The target was YkhA, a putative acyl-CoA thioester hydrolase from Bacillales. The site spanned a group of β-strands and a neighbouring helix, and the binder was a 122-residue nanobody, numbered here sequentially along its chain rather than by an antibody scheme.

Target sequence: MSLTPKKPAESQVEMADIILPAQTNALGTIFGGEVMSYVDRIASIAASRHSGQSVVTASFDSLDFLSPIRLGEVILLRAVVTWTGRTSMEIMVTIEAENSRTGERRVTGVSFLTFVAVDHAGRPVEVPPLEPETDAEKYQFELAKDRAAHRKQRREKFVY

Starting nanobody: QVQLVESGGGLVQAGGSLRLSCAASGSTFSHLDVGWYRQAPGKQRELVAVIDFFGHTRYADSVEGRSTISSDNAKNTVYLQLSSLKPEDTAVYYCNALDYGFTADWPGGLYWGQGTQVTVSS

In silico complex, binder last:
Amino acid sequence: MSLTPKKPAESQVEMADIILPAQTNALGTIFGGEVMSYVDRIASIAASRHSGQSVVTASFDSLDFLSPIRLGEVILLRAVVTWTGRTSMEIMVTIEAENSRTGERRVTGVSFLTFVAVDHAGRPVEVPPLEPETDAEKYQFELAKDRAAHRKQRREKFVY
Amino acid sequence: QVQLVESGGGLVQAGGSLRLSCAASGSTFSHLDVGWYRQAPGKQRELVAVIDFFGHTRYADSVEGRSTISSDNAKNTVYLQLSSLKPEDTAVYYCNALDYGFTADWPGGLYWGQGTQVTVSS
């Protein structure tokens, strides 16, 4: 019996946090590793919700920063599944910074990650197919197919 | 909320060139993925070129080598340069934008322009 497809909205995740001094460099901007930690954790939650399984990070496919996030700002993250293979899921994470006094927001980064669903023995297990619903989700799904094909081509170059 | 206006279309002879423009209001291209699409009468809309907000570009096979997509953030405009035009390039050309902001639409708002006609005579 095939797994019932899931819509992106069924597994999407949001989080917010305030940037504290311990997370920043001497200029008061957040360290990139702190951002990566936020991104990996929220993405793993979205992947777990989609698959109903434990998940492992297979790759950090990209993380692009547009601007720094500063001490006292709010970091906002949203994670959504953009593509599924048989046992794998691509997660897109968008990152915004919010000025805590004015509420003004700006996009500061976008990241793509690949997760694999696993059983208790660490073996890959199948995930539900993604069923994009809105025009934006369908558009992102088509872009994600190209990203997935590129990842597969890159892996084949390194395996003999 | 994001409005896109295409311009630069018109009639051109085969072998000629055109530069199409997509101007945005309501947001800046610094956080938009922008694509150019075209639709000939009775055909499905097809991709021509995409530029993501980091500047990475991708082209459809049908225009590879004869097109360049670029952005000018100061003018809030994305351009599509088409050269060596052929009669089969005749179509309405649309730009679109995918906005990654959190405010109204998730995982981003998809917006389309009204289109600009390109006609290539033989």

All structures and outcomes were computed, with each change judged from a model of the interface rather than a measurement. Each candidate was compared with the template, the best design up to that point, which initially was the starting nanobody.

Applied to this binder, N96V in CDR3 was predicted to be detrimental to binding. Asn96 had rested against the target's Tyr139 and hydrogen-bonded to it, whereas the variant could not be placed with confidence. Valine has no polar side-chain group, so the missing bond was a plausible cause.

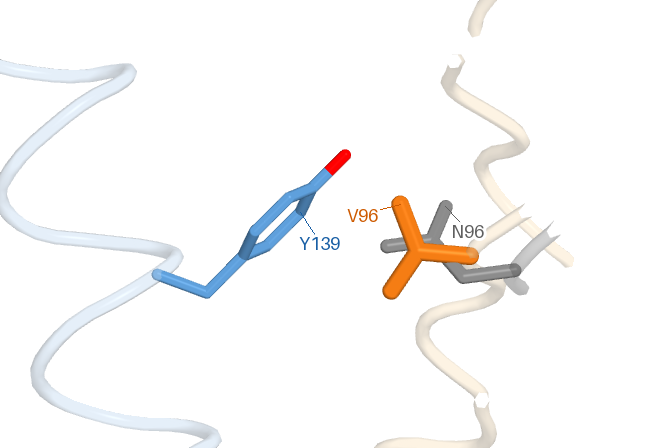
N96V beside the target's Tyr139, with the old side chain in gray, the new one in orange and target residues in blue. Throughout, dashed lines are the polar contacts of just the one model drawn; the text counts only contacts that most of the models share.

What D52L did in CDR2 was sharply reduce predicted binding. Asp52 had made no consistent contact with the target, and the leucine variant had no reliable pose, so contacts did not explain the loss. The aspartate may have helped shape its loop.

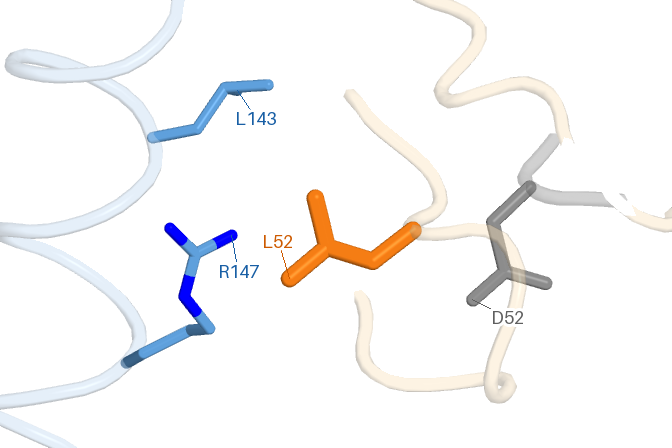
D52L with the target's Leu143 and Arg147.

In terms of predicted binding, F53R in CDR2 was a long step backward. Phe53 had lain against the target's Leu66 and Val110, and with arginine the model found no convincing arrangement. A charged group was probably a poor match for that nonpolar patch.

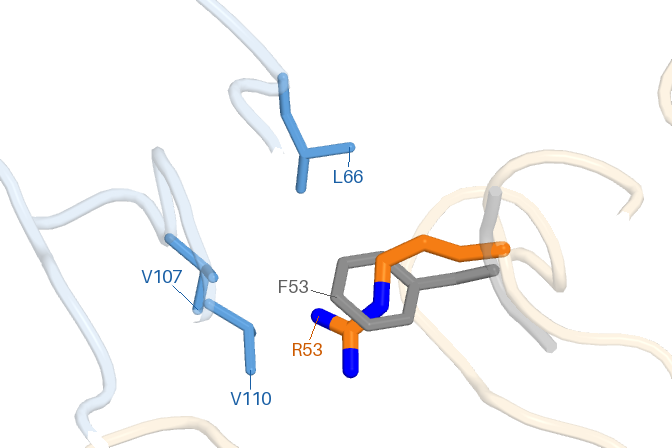
F53R near the target's Leu66, Val107 and Val110.

When F102V was introduced in CDR3, the modelled complex was weaker. Phe102 had covered the target's Leu76, Leu77, Arg78, Thr94 and Glu96, with a backbone hydrogen bond to Glu96. The variant's placement was uncertain, and valine was likely too short to span that stretch of sheet.

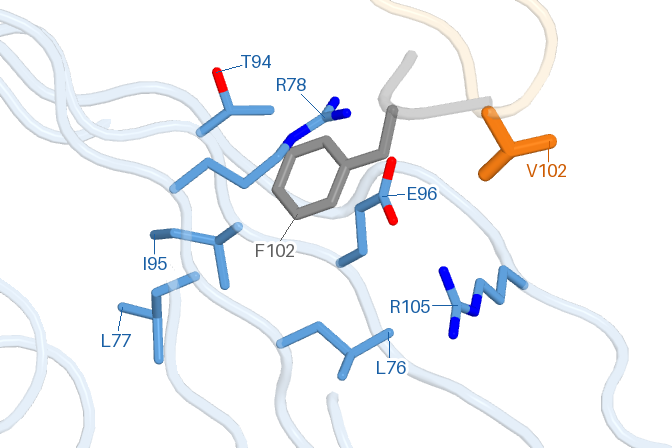
F102V among the target's Leu76, Arg78, Thr94 and Glu96.

Applied together, G35N in CDR1 and G101Y in CDR3 were predicted to be highly detrimental. Gly35 had made no lasting target contact, and Gly101 had only grazed the target's Glu96 and Val107. No dependable pose emerged. Either larger side chain could have caused crowding, and their effects could not be separated.

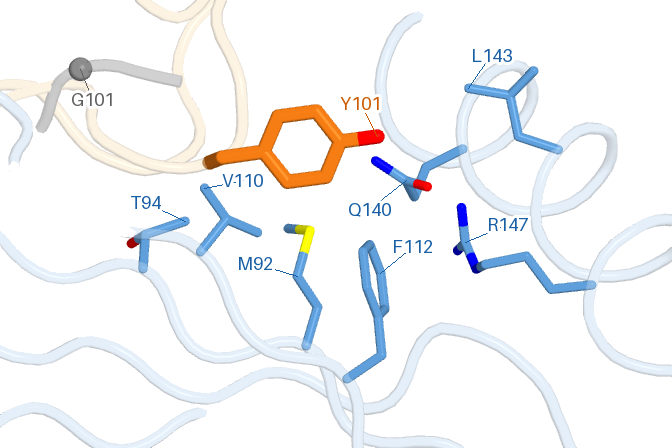
G101Y laid onto the earlier design's pose, near the target's Met92, Val110 and Phe112.

F102I also reduced predicted binding, leaving the nanobody without a well-defined position. Isoleucine is larger than valine but likewise branches next to the backbone. Hydrophobicity alone thus seemed insufficient to replace the broad reach of the phenyl ring.

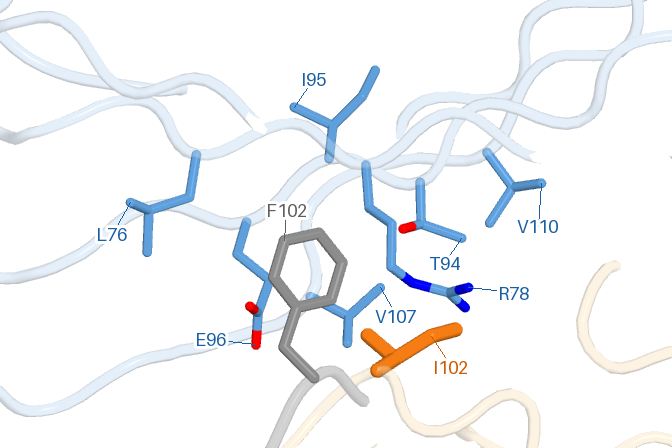
F102I with the target's Leu76, Arg78, Thr94 and Glu96.

For predicted binding, N96R was a step backward from the template. Arginine can donate hydrogen bonds, but it is much longer than asparagine and carries a charge, and the variant did not settle convincingly on the target. Taken with N96V, this suggested that the target's Tyr139 needed a partner both compact and polar.

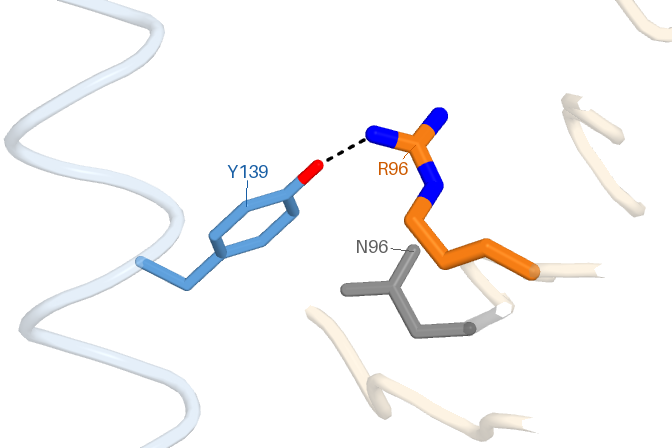
N96R beside the target's Tyr139.

When Y100S and W106T were introduced together in CDR3, the computed complex was weaker. Tyr100 had leaned on the target's Met92, while Trp106 had hydrogen-bonded to its Gln12 and covered its Arg78, Ala79 and Val80. The variant's pose was unresolved. Losing so much aromatic surface probably mattered, although neither substitution could be singled out.

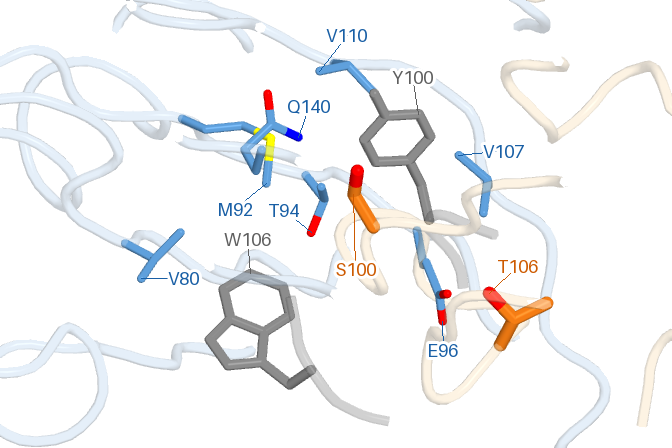
Y100S and W106T laid onto the earlier design's pose, near the target's Val80, Met92 and Val110.

The CDR3 pair W106L and G108L was predicted to be detrimental, and yielded no trustworthy pose. Leucine could not reproduce the hydrogen bond from Trp106 to the target's Gln12, while Gly108 had only brushed the target's Ala136. The tryptophan was a suspect again, but the added leucine at 108 may also have contributed.

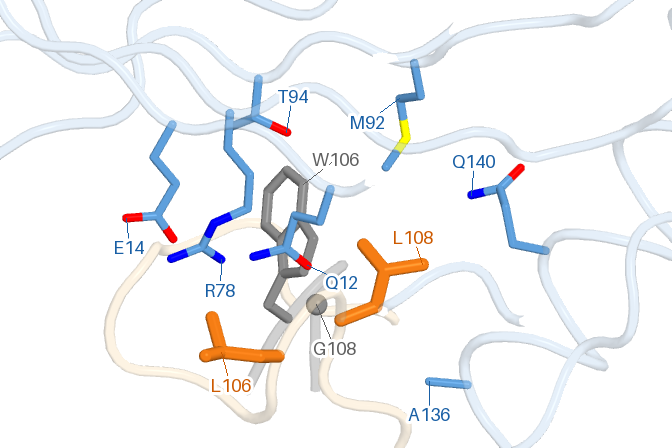
W106L and G108L with the target's Gln12, Arg78, Ala136 and Gln140.

What G101V did on its own was reduce predicted binding. The glycine's faint contact with the target's Glu96 and Val107 gave way to an uncertain placement. A branched side chain may have been too bulky there, or may have restricted a bend in CDR3.

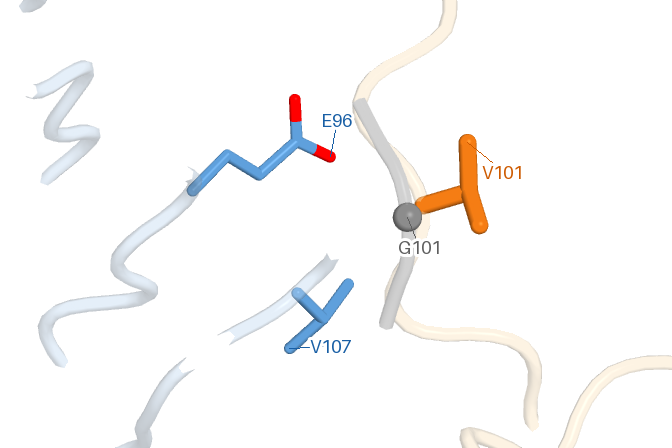
G101V near the target's Glu96 and Val107.

In terms of predicted binding, L98M in CDR3 was neither a clear gain nor a clear loss. Methionine kept the leucine's contact with the target's Tyr139 and also reached its Ala136. One flexible nonpolar side chain apparently served about as well as the other, and the template kept Leu98.

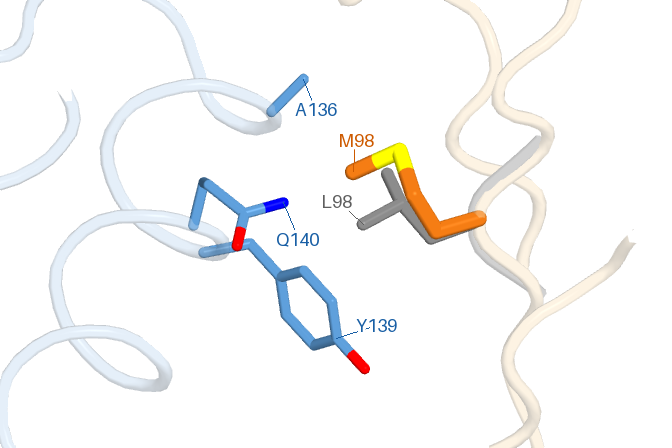
L98M with the target's Ala136, Tyr139 and Gln140.

With R58Y introduced in CDR2, the modelled complex was weaker. Arg58 had formed a salt bridge with the target's Asp146, and the tyrosine variant could not be positioned reliably. A neutral ring cannot supply that charge pairing, which probably helped secure the nanobody.

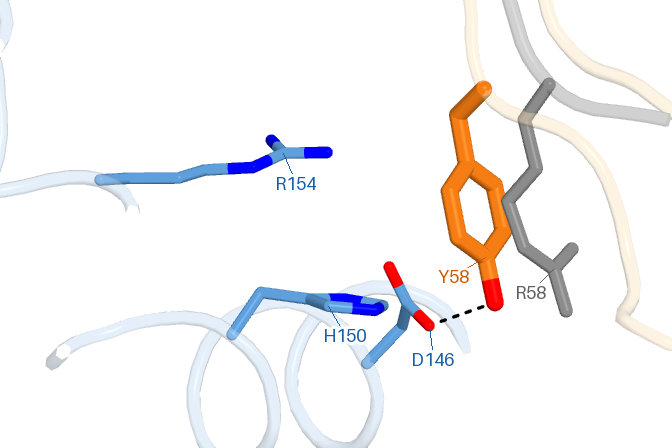
R58Y near the target's Asp146, His150 and Arg154.

Applied alone, G108Q was predicted to be beneficial for binding. Where glycine had merely skimmed the target's Ala136, glutamine lay against its Met92 and hydrogen-bonded to its Gln140. The binder's Tyr100 and Pro107 also gained contacts with the target's Val110 and Val80, respectively. A nonpolar stem ending in an amide seemed to suit this mixed surface, offering a bond that the earlier leucine could not. This candidate became the template.

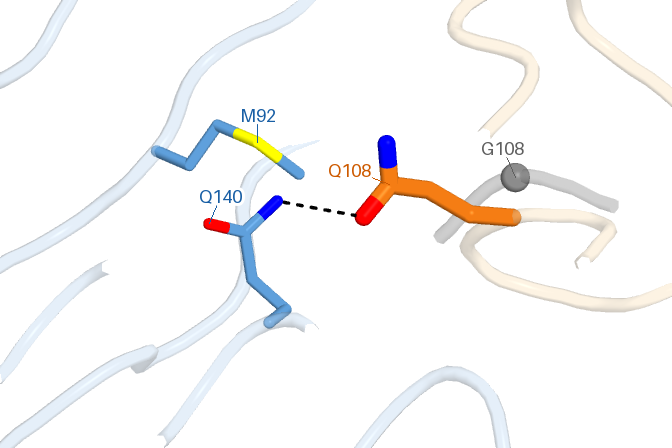
G108Q with the target's Met92 and Gln140.

What H56R did in CDR2 was boost predicted binding. His56 had made no persistent target contact, but arginine formed a salt bridge with the target's Asp64. Its length and positive charge probably let it use an acidic group that histidine had left unpaired. The substitution joined G108Q in the template.

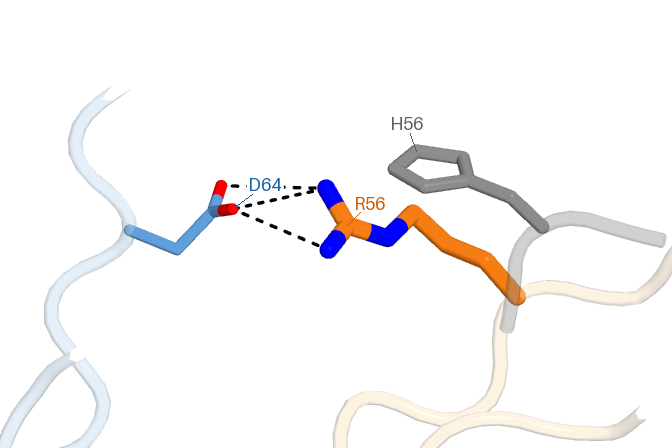
H56R with the target's Asp64.

In terms of predicted binding, F53L together with G101S was an improvement over the template. Leu53 kept the contact with the target's Leu66 but gave up its Val110, which the binder's Phe54 took over. Ser101, like glycine, only grazed the target's Glu96 and Val107, while the binder's Tyr100 gained contact with Val107. Leucine preserved the nonpolar character that arginine had removed, and serine was presumably small enough to fit where valine had not. Neither could be credited alone, and both were carried forward.

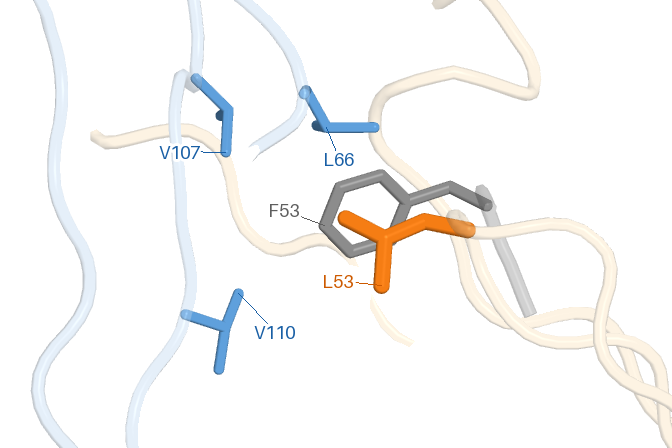
F53L near the target's Leu66, Val107 and Val110.

When L98F and F102L were introduced together, the computed complex was weaker. Leu102 retained the phenylalanine's contacts, including the backbone bond to the target's Glu96. Phe98 stayed on the target's Tyr139 and spread to its Met92, Ala136 and Gln140, and the binder's Tyr100 picked up Met92. However, the binder's Asn96 and framework Tyr37 both lost their hydrogen bonds to Tyr139, and Tyr37 no longer rested against it. The bulkier ring at 98 may have displaced them, though a cost from F102L could not be excluded. The template was unchanged.

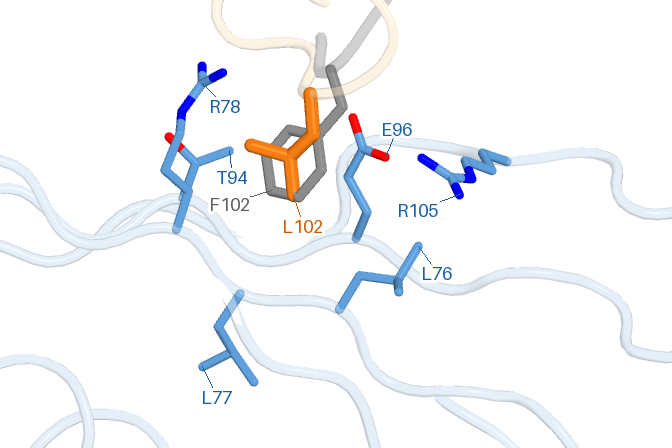
F102L among the target's Leu76, Arg78, Thr94 and Glu96.

Applied to the template, Y100R was predicted to be strongly detrimental. Tyr100 had sat against the target's Val107 and Val110, whereas Arg100 made only a backbone hydrogen bond to the target's Arg78. Trading an aromatic ring for a charge likely forfeited useful nonpolar packing, consistent with the earlier loss involving Y100S.

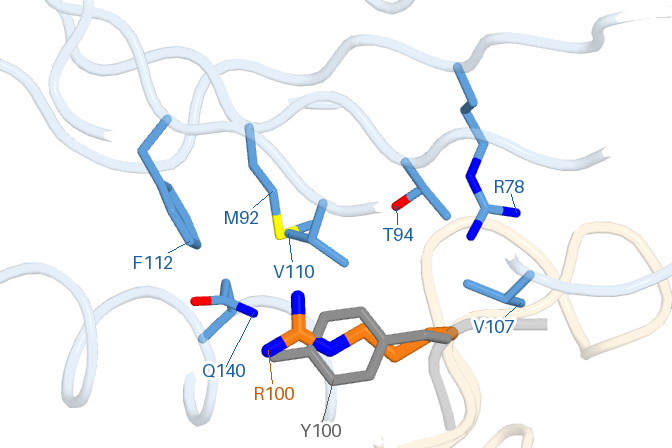
Y100R with the target's Arg78, Val107 and Val110.

The best design overall carried F53L, H56R, G101S and G108Q. It was predicted to bind far better than the starting nanobody, with a confidently modelled interface.

Final nanobody: QVQLVESGGGLVQAGGSLRLSCAASGSTFSHLDVGWYRQAPGKQRELVAVIDLFGRTRYADSVEGRSTISSDNAKNTVYLQLSSLKPEDTAVYYCNALDYSFTADWPQGLYWGQGTQVTVSS

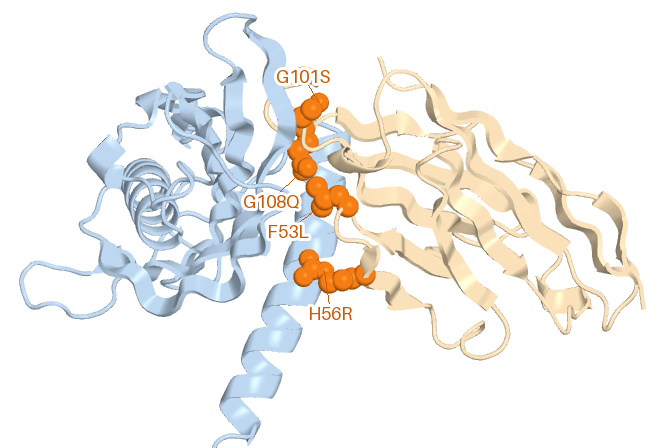
The whole final complex, with the target in pale blue, the binder in pale orange and the side chains that differ from the start as orange spheres.

On the target's strands and adjoining loops, the predictions favored broad nonpolar coverage by the binder: Phe102 across the stretch from Leu76 to Arg78, Tyr100 on Val107 and Val110, and Leu53 and Phe54 around Leu66. Trp106 appeared worth keeping near the target's Gln12 and Arg78, although it was only ever changed in pairs. On the helix, they favored the binder's Tyr37 and compact, polar Asn96 bonding to Tyr139, leucine or methionine at 98, and Gln108 reaching Gln140. The binder's Arg56 and Arg58 suited the target's acidic Asp64 and Asp146.

The predictions argued against arginine at binder positions 53, 96 and 100, β-branched residues at 101 and 102, and leucine in place of Asp52. Position 101 fared best as glycine or serine. Extra contact was no guarantee of a predicted gain, particularly when it came with the loss of hydrogen bonds to the target's Tyr139.